# Designing a nanobody against a Dyadobacter lipoprotein

The target is a lipoprotein from Dyadobacter, or possibly one domain of it.

Target sequence: MKAQKLPLLISLLLVAGSNACEPGPGRKDINCTEEFRTVGVKISGEPLSDYYTIRLSTSDTIRAKPGIEPSSGWYWILDDSYKELLKNRKEVFRFIGKRGNATVVDEEYLIEADHCHINKVSGKDEI

Starting nanobody, numbered sequentially rather than by an antibody scheme: QVQLQESGGGLVQAGDSLRLSCAASGRTFGFYYYGWFRQAPGKEREFVAASDDGTHYADSVKGRFTISRNNAKNTVYLQMNSLKPEDTAVYYCVATPIAPDVDVSDESDYSYWGQGTQVTVSS

The predicted pose of the binder on its target:
């Protein structure tokens, strides 16, 4: 759909908050960076047959949107579309990775958001 | 998956002090809020103290009890000073994953519970 780029720069930049934003990891005091930040993990070995994130506070299962695919062993956990959910606070999420019927990855991640971006406060980069 | 083990309970006299310990294991210690609840014989379980990004206390213990942590030892403490017979109860250590909507004084918001340790305060 071409609408993805229609004032996409404008849409994307303002998704960060149709409101004023603080700088993200990049340091600007007035505006957020236009980065769409993603938290993920690199998993060694055979590819996972399934993976997902659980929001422990609600027991909801969270999955990457279509079009976000694992690459080079890297797996999505959460991204900036959850910035408003966190609203300058932090929350524990649980990442589950499976091979067949077996759970082979079961890791917790402490993730926060400022008004610009999500950030991983703590959690493994590689497993 | 979080295991909580209380210790430090016992029999003391009114006016004494006692420190409860709660060892946590199984998950990353710093990813959880912790608290203490108590249940006296024949009474409902009640909130005592919680450690989230700050500290919170029931009115009945405020000024006498202090909750604290030692992150290096994965341990939560409840320092109880000026104990009264009314403080006699089984004390439970509790934990829940960090989240923005947790009400740390509400027992239903805690996912993990210890076995409890008895504190008895004689007059």
């Amino acid at each position: 759909m071409k609408a993805q780029k229609l004032p996409l720069l404008i849409s994307l930049l303002l998704v960060a908050g149709s409101n004023a934003c603080e700088p993200g990891p990049g340091r600007k005091d007035i505006n957020c960076t236009e980065e769409f930040r993603t938290v993920g993990v690199k998993i060694s070995g055979e590819p996972l047959s399934d993976y997902y994130t659980i929001r422990l506070s609600t027991s909801d299962t969270i999955r990457a949107k279509p079009g976000i695919e694992p690459s080079s062993g890297w797996y999505w956990i959460l991204d900036d579309s959850y910035k408003e959910l966190l609203k300058n606070r932090k929350e524990v999420f649980r990442f589950i990775g499976k091979r067949g019927n077996a759970t082979v990855v079961d890791e917790e991640y402490l993730i926060e958001a400022d008004h610009c971006h999500i950030n991983k406060v703590s959690g493994k980069d590689e497993i | 998956q979080v295991q909580l083990q209380e210790s430090g309970g016992g029999l003391v006299q009114a006016g004494d002090s006692l420190r409860l310990s709660c060892a946590a294991s199984g998950r990353t210690f710093g990813f959880y809020y912790y608290g203490w609840f108590r249940q006296a014989p024949g009474k409902e379980r009640e909130f005592v103290a919680a450690s989230d990004d700050g500290t919170h206390y029931a009115d009945s213990v405020k000024g006498r009890f202090t909750i604290s942590r030692n992150n290096a030892k994965n341990t939560v403490y409840l320092q109880m000073n000026s104990l009264k017979p009314e403080d006699t109860a089984v004390y439970y250590c509790v934990a829940t994953p960090i989240a923005p909507d947790v009400d740390v004084s509400d027992e239903s918001d805690y996912s993990y519970w210890g076995q409890g340790t008895q504190v008895t305060v004689s007059s």

All structures and binding effects described here are predicted, not measured.

## CDR1 and the target strand around E108

The first variant, G30N in the binder's CDR1, leaves predicted affinity about the same. Neither glycine nor asparagine keeps up a contact with the target, so the added amide appears to have no partner. The starting design remains the best so far.

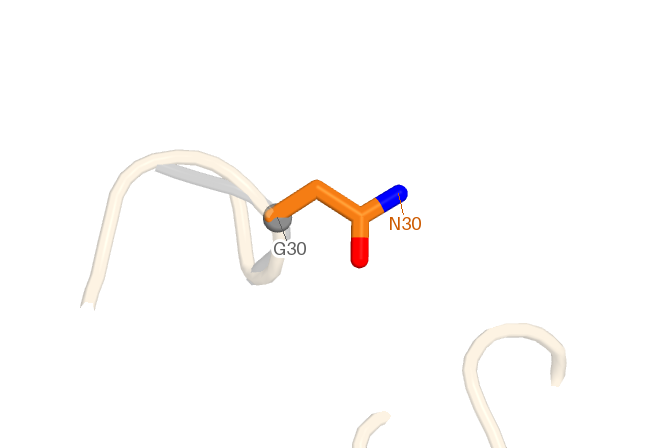
G30N, with the old binder laid onto the new pose, the old side chain in gray and the new in orange; target residues, blue in close-ups, are too distant to be drawn here. The close-ups each come from a single predicted structure, whose polar contacts are dashed; the text counts only contacts that most of the models share.

T28N/G30S/F31N, all in CDR1, ranks higher and becomes the best design so far. Binder F31 lies against target V92, E108, Y109, L110 and S122. The smaller N31 retains the packing against V92 and forms hydrogen bonds to E108 and S122. Binder N28 brushes target E108, as the threonine does, and now S122 too, while binder S30 just reaches target L110. Satisfying the polar groups of this patch plausibly outweighs the loss of the ring, but no mutation can be credited alone.

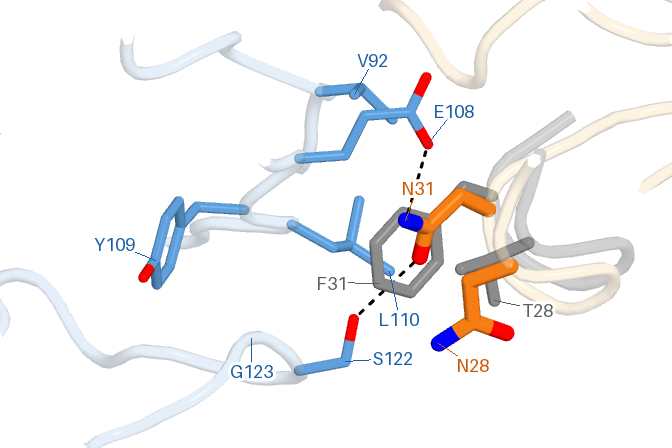
F31N and T28N beside target V92, E108, Y109, L110, S122 and G123.

## Loop contacts from target D106 to K90

With R27A/D53Y/I98Y, which changes all three CDRs, predicted affinity decreases sharply. In the best design so far, binder R27 forms salt bridges with target D106 and E108 and a hydrogen bond to the D106 backbone. Binder D53 pairs with target K90, and binder I98 rests against K90 and L110. The variant cannot be placed reliably on the target. Lost charge pairing and the bulk of the tyrosines could both contribute, and none of the mutations is kept.

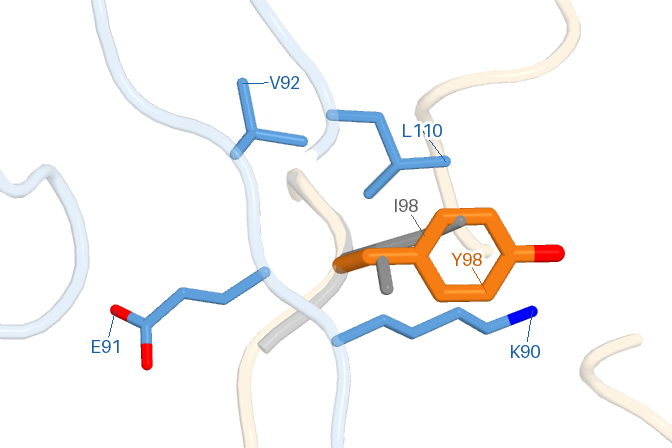
I98Y, with the variant laid onto the earlier design's pose, near target K90, E91, V92 and L110.

R27N/Y32L/P100F ranks far lower and is also dropped. Asparagine lacks the charge and reach of binder R27, and leucine cannot make the hydrogen bond from binder Y32 to target E108. In CDR3, phenylalanine replaces a proline that sits against target R89 and E91. Weaker recognition of E108 is a reasonable guess, though the modelled complex is too uncertain to show it.

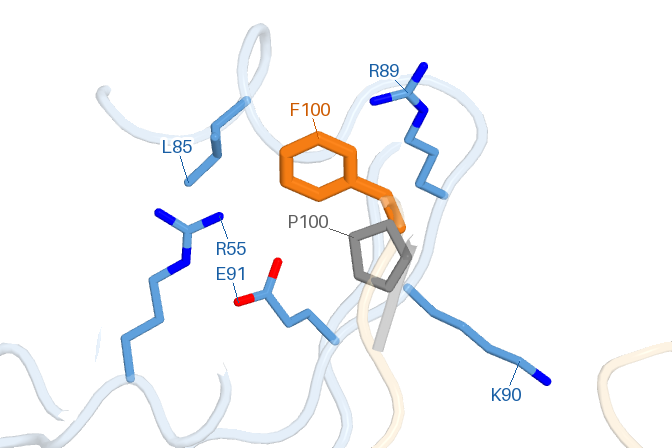
P100F with target R55, L85, R89, K90 and E91.

N28P increases predicted affinity and is carried forward. Where the binder's asparagine only grazes target E108 and S122, proline settles against E108. Its ring also restricts the backbone, which may help hold CDR1 in a suitable shape next to R27. The best design so far now carries P28, S30 and N31.

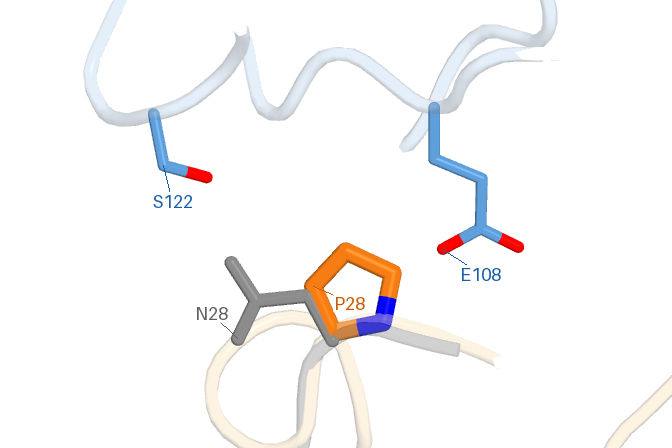
N28P next to target E108 and S122.

D53G, in CDR2, ranks lower, so the aspartate stays. Its salt bridge with target K90 disappears, and glycine makes no lasting contact in its place. Because this mutation comes alone, it is good evidence that the charge pair contributes, although a more flexible loop could account for some of the cost.

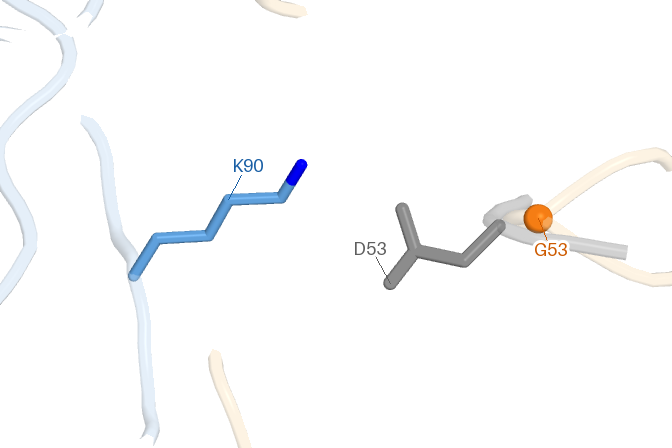
D53G opposite target K90.

For N31G/Y32Q/D53T, the decrease in predicted affinity is large, and the variant is set aside. Glycine removes the binder amide that bonds to target E108 and S122, glutamine replaces the aromatic ring lying against E108, and threonine offers target K90 no negative charge. No dependable binding geometry emerges. D53G suggests that losing the aspartate explains part of the drop, but the shares of the CDR1 mutations are unknown.

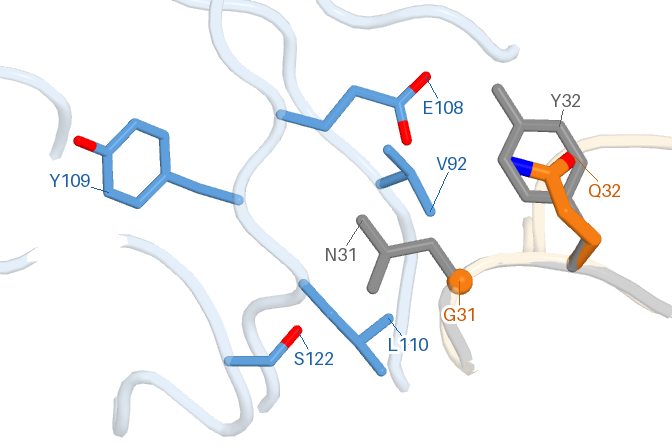
N31G and Y32Q, with the variant laid onto the earlier design's pose, near target V92, E108, Y109, L110 and S122.

## CDR3 along target R89 to V92

I98D ranks far lower than the best design so far. The binder's isoleucine nestles against target K90 and L110 while its backbone hydrogen-bonds to that of V92. With aspartate, the binder's placement becomes uncertain. An acid near a lysine can look attractive, but much of a lysine side chain is hydrocarbon, and together with leucine it probably forms a greasy surface where a carboxylate is costly to bury. I98 is retained.

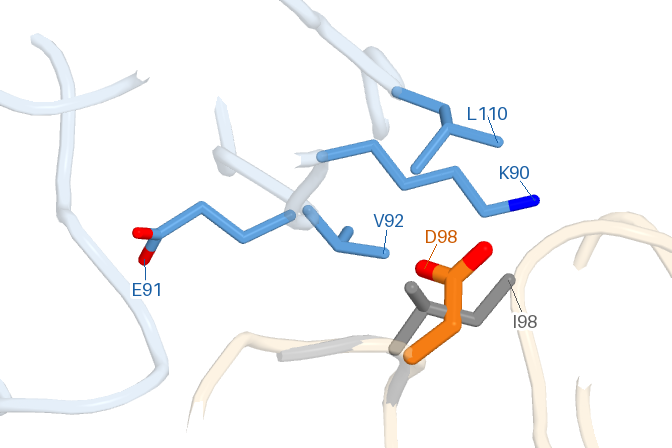
I98D, with the variant laid onto the earlier design's pose, beside target K90, E91, V92 and L110.

Further along CDR3, D101W decreases predicted affinity and is not kept. Binder D101 has only a glancing contact with target R89, and the tryptophan, for all its size, finds no consistent partner. So faint a contact hardly explains the result. The aspartate may feel a longer-range attraction to the arginine, or the indole may disturb the loop.

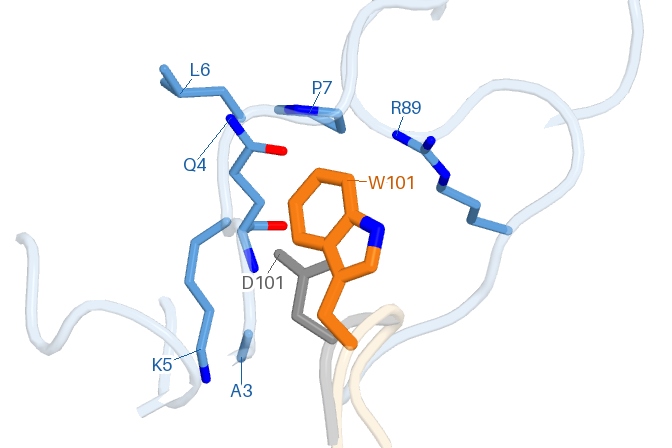
D101W, with the old binder laid onto the new pose, shown with target R89 and the stretch from A3 to P7.

## The E108 patch and the outer part of CDR3

R27L/N31Q/Y32F ranks far lower, leaving the best design so far unchanged. All three binder positions contact target E108. Leucine cannot form the arginine's salt bridges, glutamine carries its amide one methylene further out, and phenylalanine lacks the tyrosine hydroxyl. The polar network around E108 is probably disrupted, but there is no trustworthy model of the new contacts.

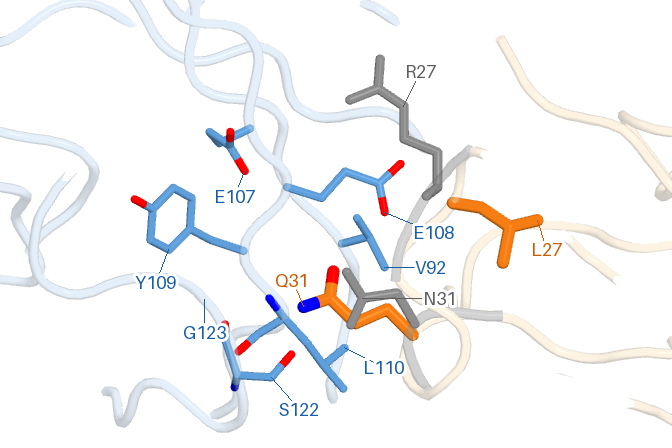
R27L and N31Q, with the variant laid onto the earlier design's pose, near target V92, E107 to L110, S122 and G123.

E107P in the binder's CDR3 makes no appreciable difference to predicted affinity. Neither the glutamate nor the proline engages the target in any sustained way, which is probably why the position tolerates both a lost charge and a constrained backbone. The binder keeps E107.

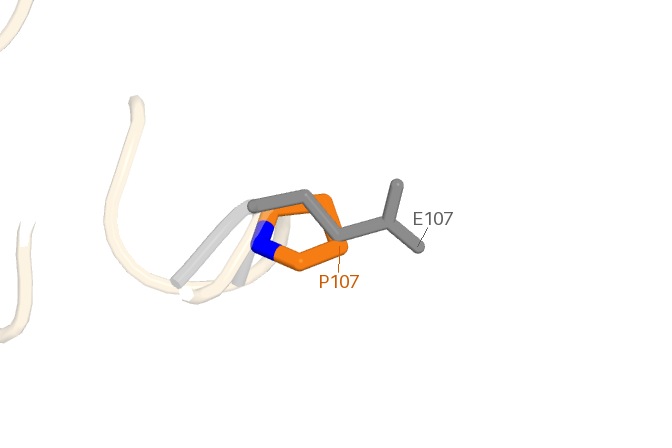
Binder E107P, with no target residue near enough to be drawn.

P100K ranks about level with the best design so far. The binder's proline leans on target R89 and E91, whereas lysine contacts only R89, and neighbouring binder A99 takes up the contact with E91. That exchange may be why little changes. The lysine forms no salt bridge with E91, so a nearby opposite charge does not guarantee a pair. P100 stays.

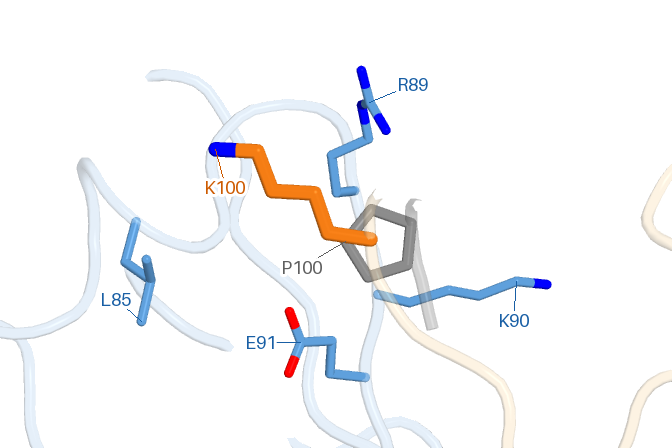
P100K among target L85, R89, K90 and E91.

## CDR1 side chains facing target E108 and S122

Y32F on its own decreases predicted affinity steeply. Binder Y32 both lies against target E108 and hydrogen-bonds to it. Phenylalanine preserves the ring and removes only the hydroxyl, yet the complex is no longer modelled with confidence. This points to the hydrogen bond as a key interaction, and the tyrosine is retained. The same loss could be enough to explain the three earlier variants that replace Y32, so they say little about their other mutations.

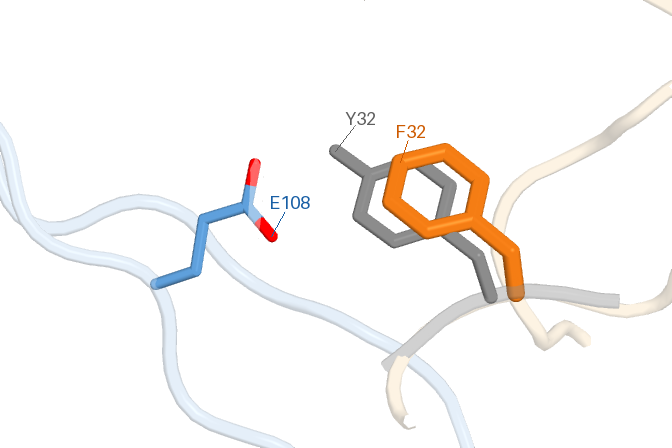
Y32F facing target E108.

R27Y/N31I/D101A ranks far lower and is discarded. Tyrosine removes the binder's positive charge beside target D106 and E108, the isoleucine side chain cannot hydrogen-bond to E108 or S122, and alanine removes the acid near target R89. The binder finds no well-defined position even with Y32 intact, so that tyrosine alone seems insufficient. Which of the three losses matters most is unresolved.

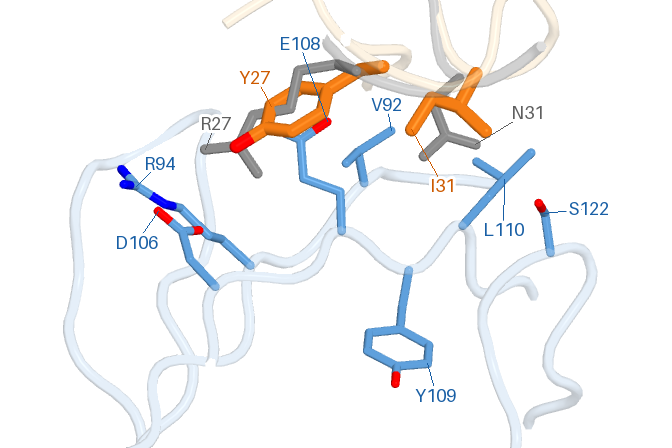
N31I and R27Y with target V92, R94, D106, E108, Y109, L110 and S122.

With N31H, predicted affinity increases, and the mutation is kept. The binder's histidine preserves the asparagine's hydrogen bonds to target E108 and S122, while its ring spreads across V92, E108, Y109, L110 and S122, the same surface the original phenylalanine covers. The likely advantage is that imidazole supplies both a flat face and polar nitrogens, suiting a patch that is partly hydrophobic and partly polar.

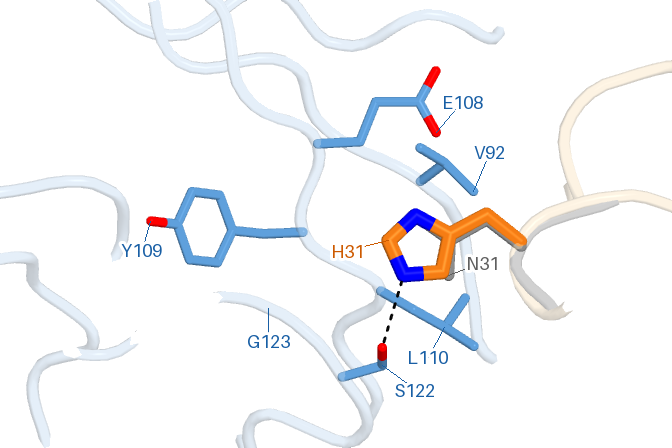
N31H, with the old binder laid onto the new pose, against target V92, E108, Y109, L110, S122 and G123.

## The interface as a whole

The best design overall carries T28P/G30S/F31H relative to the start. It ranks far higher than the starting nanobody, and its interface is predicted with confidence.

Final sequence: QVQLQESGGGLVQAGDSLRLSCAASGRPFSHYYYGWFRQAPGKEREFVAASDDGTHYADSVKGRFTISRNNAKNTVYLQMNSLKPEDTAVYYCVATPIAPDVDVSDESDYSYWGQGTQVTVSS

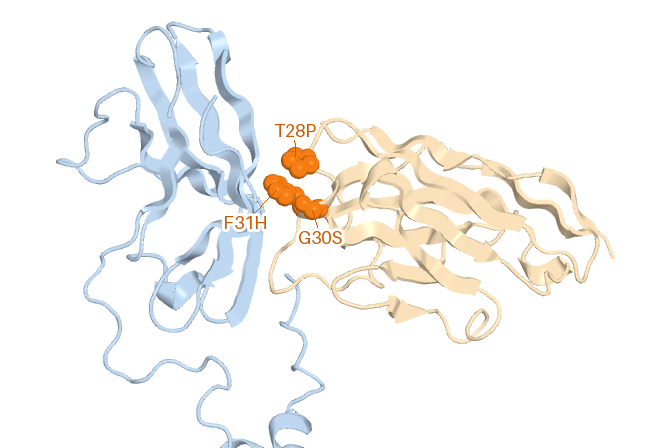
The whole final complex, with the target in pale blue, the binder in pale orange and the side chains that differ from the start as orange spheres.

The predictions favor a CDR1 that surrounds target E108 with close packing and polar partners. Binder position 32 calls for tyrosine, hydroxyl included. Position 31 does best with histidine, a ring that can also hydrogen-bond, and position 28 prefers proline to asparagine. Binder R27 pairs with target D106 and E108 despite the like charge of target R94 nearby. Every variant that replaces it ranks far lower, though it is never changed alone. The contribution of binder S30 is not isolated either.

Along target R89 to V92, the predictions favor a hydrophobic side chain at binder position 98, an acid at 53 to meet target K90, and aspartate over tryptophan at 101. In the final model, binder D101 forms a salt bridge with target R89. Binder P97 sits against target L56 and V92 but is untested.

The changes to avoid are those that strip polar partners from target E108, put an acid in place of binder I98, or remove the binder's acids facing target K90 and R89. Single mutations tried at binder positions 30, 100 and 107 leave predicted affinity about the same, while the predicted gains all come from refining CDR1 around target E108 and S122.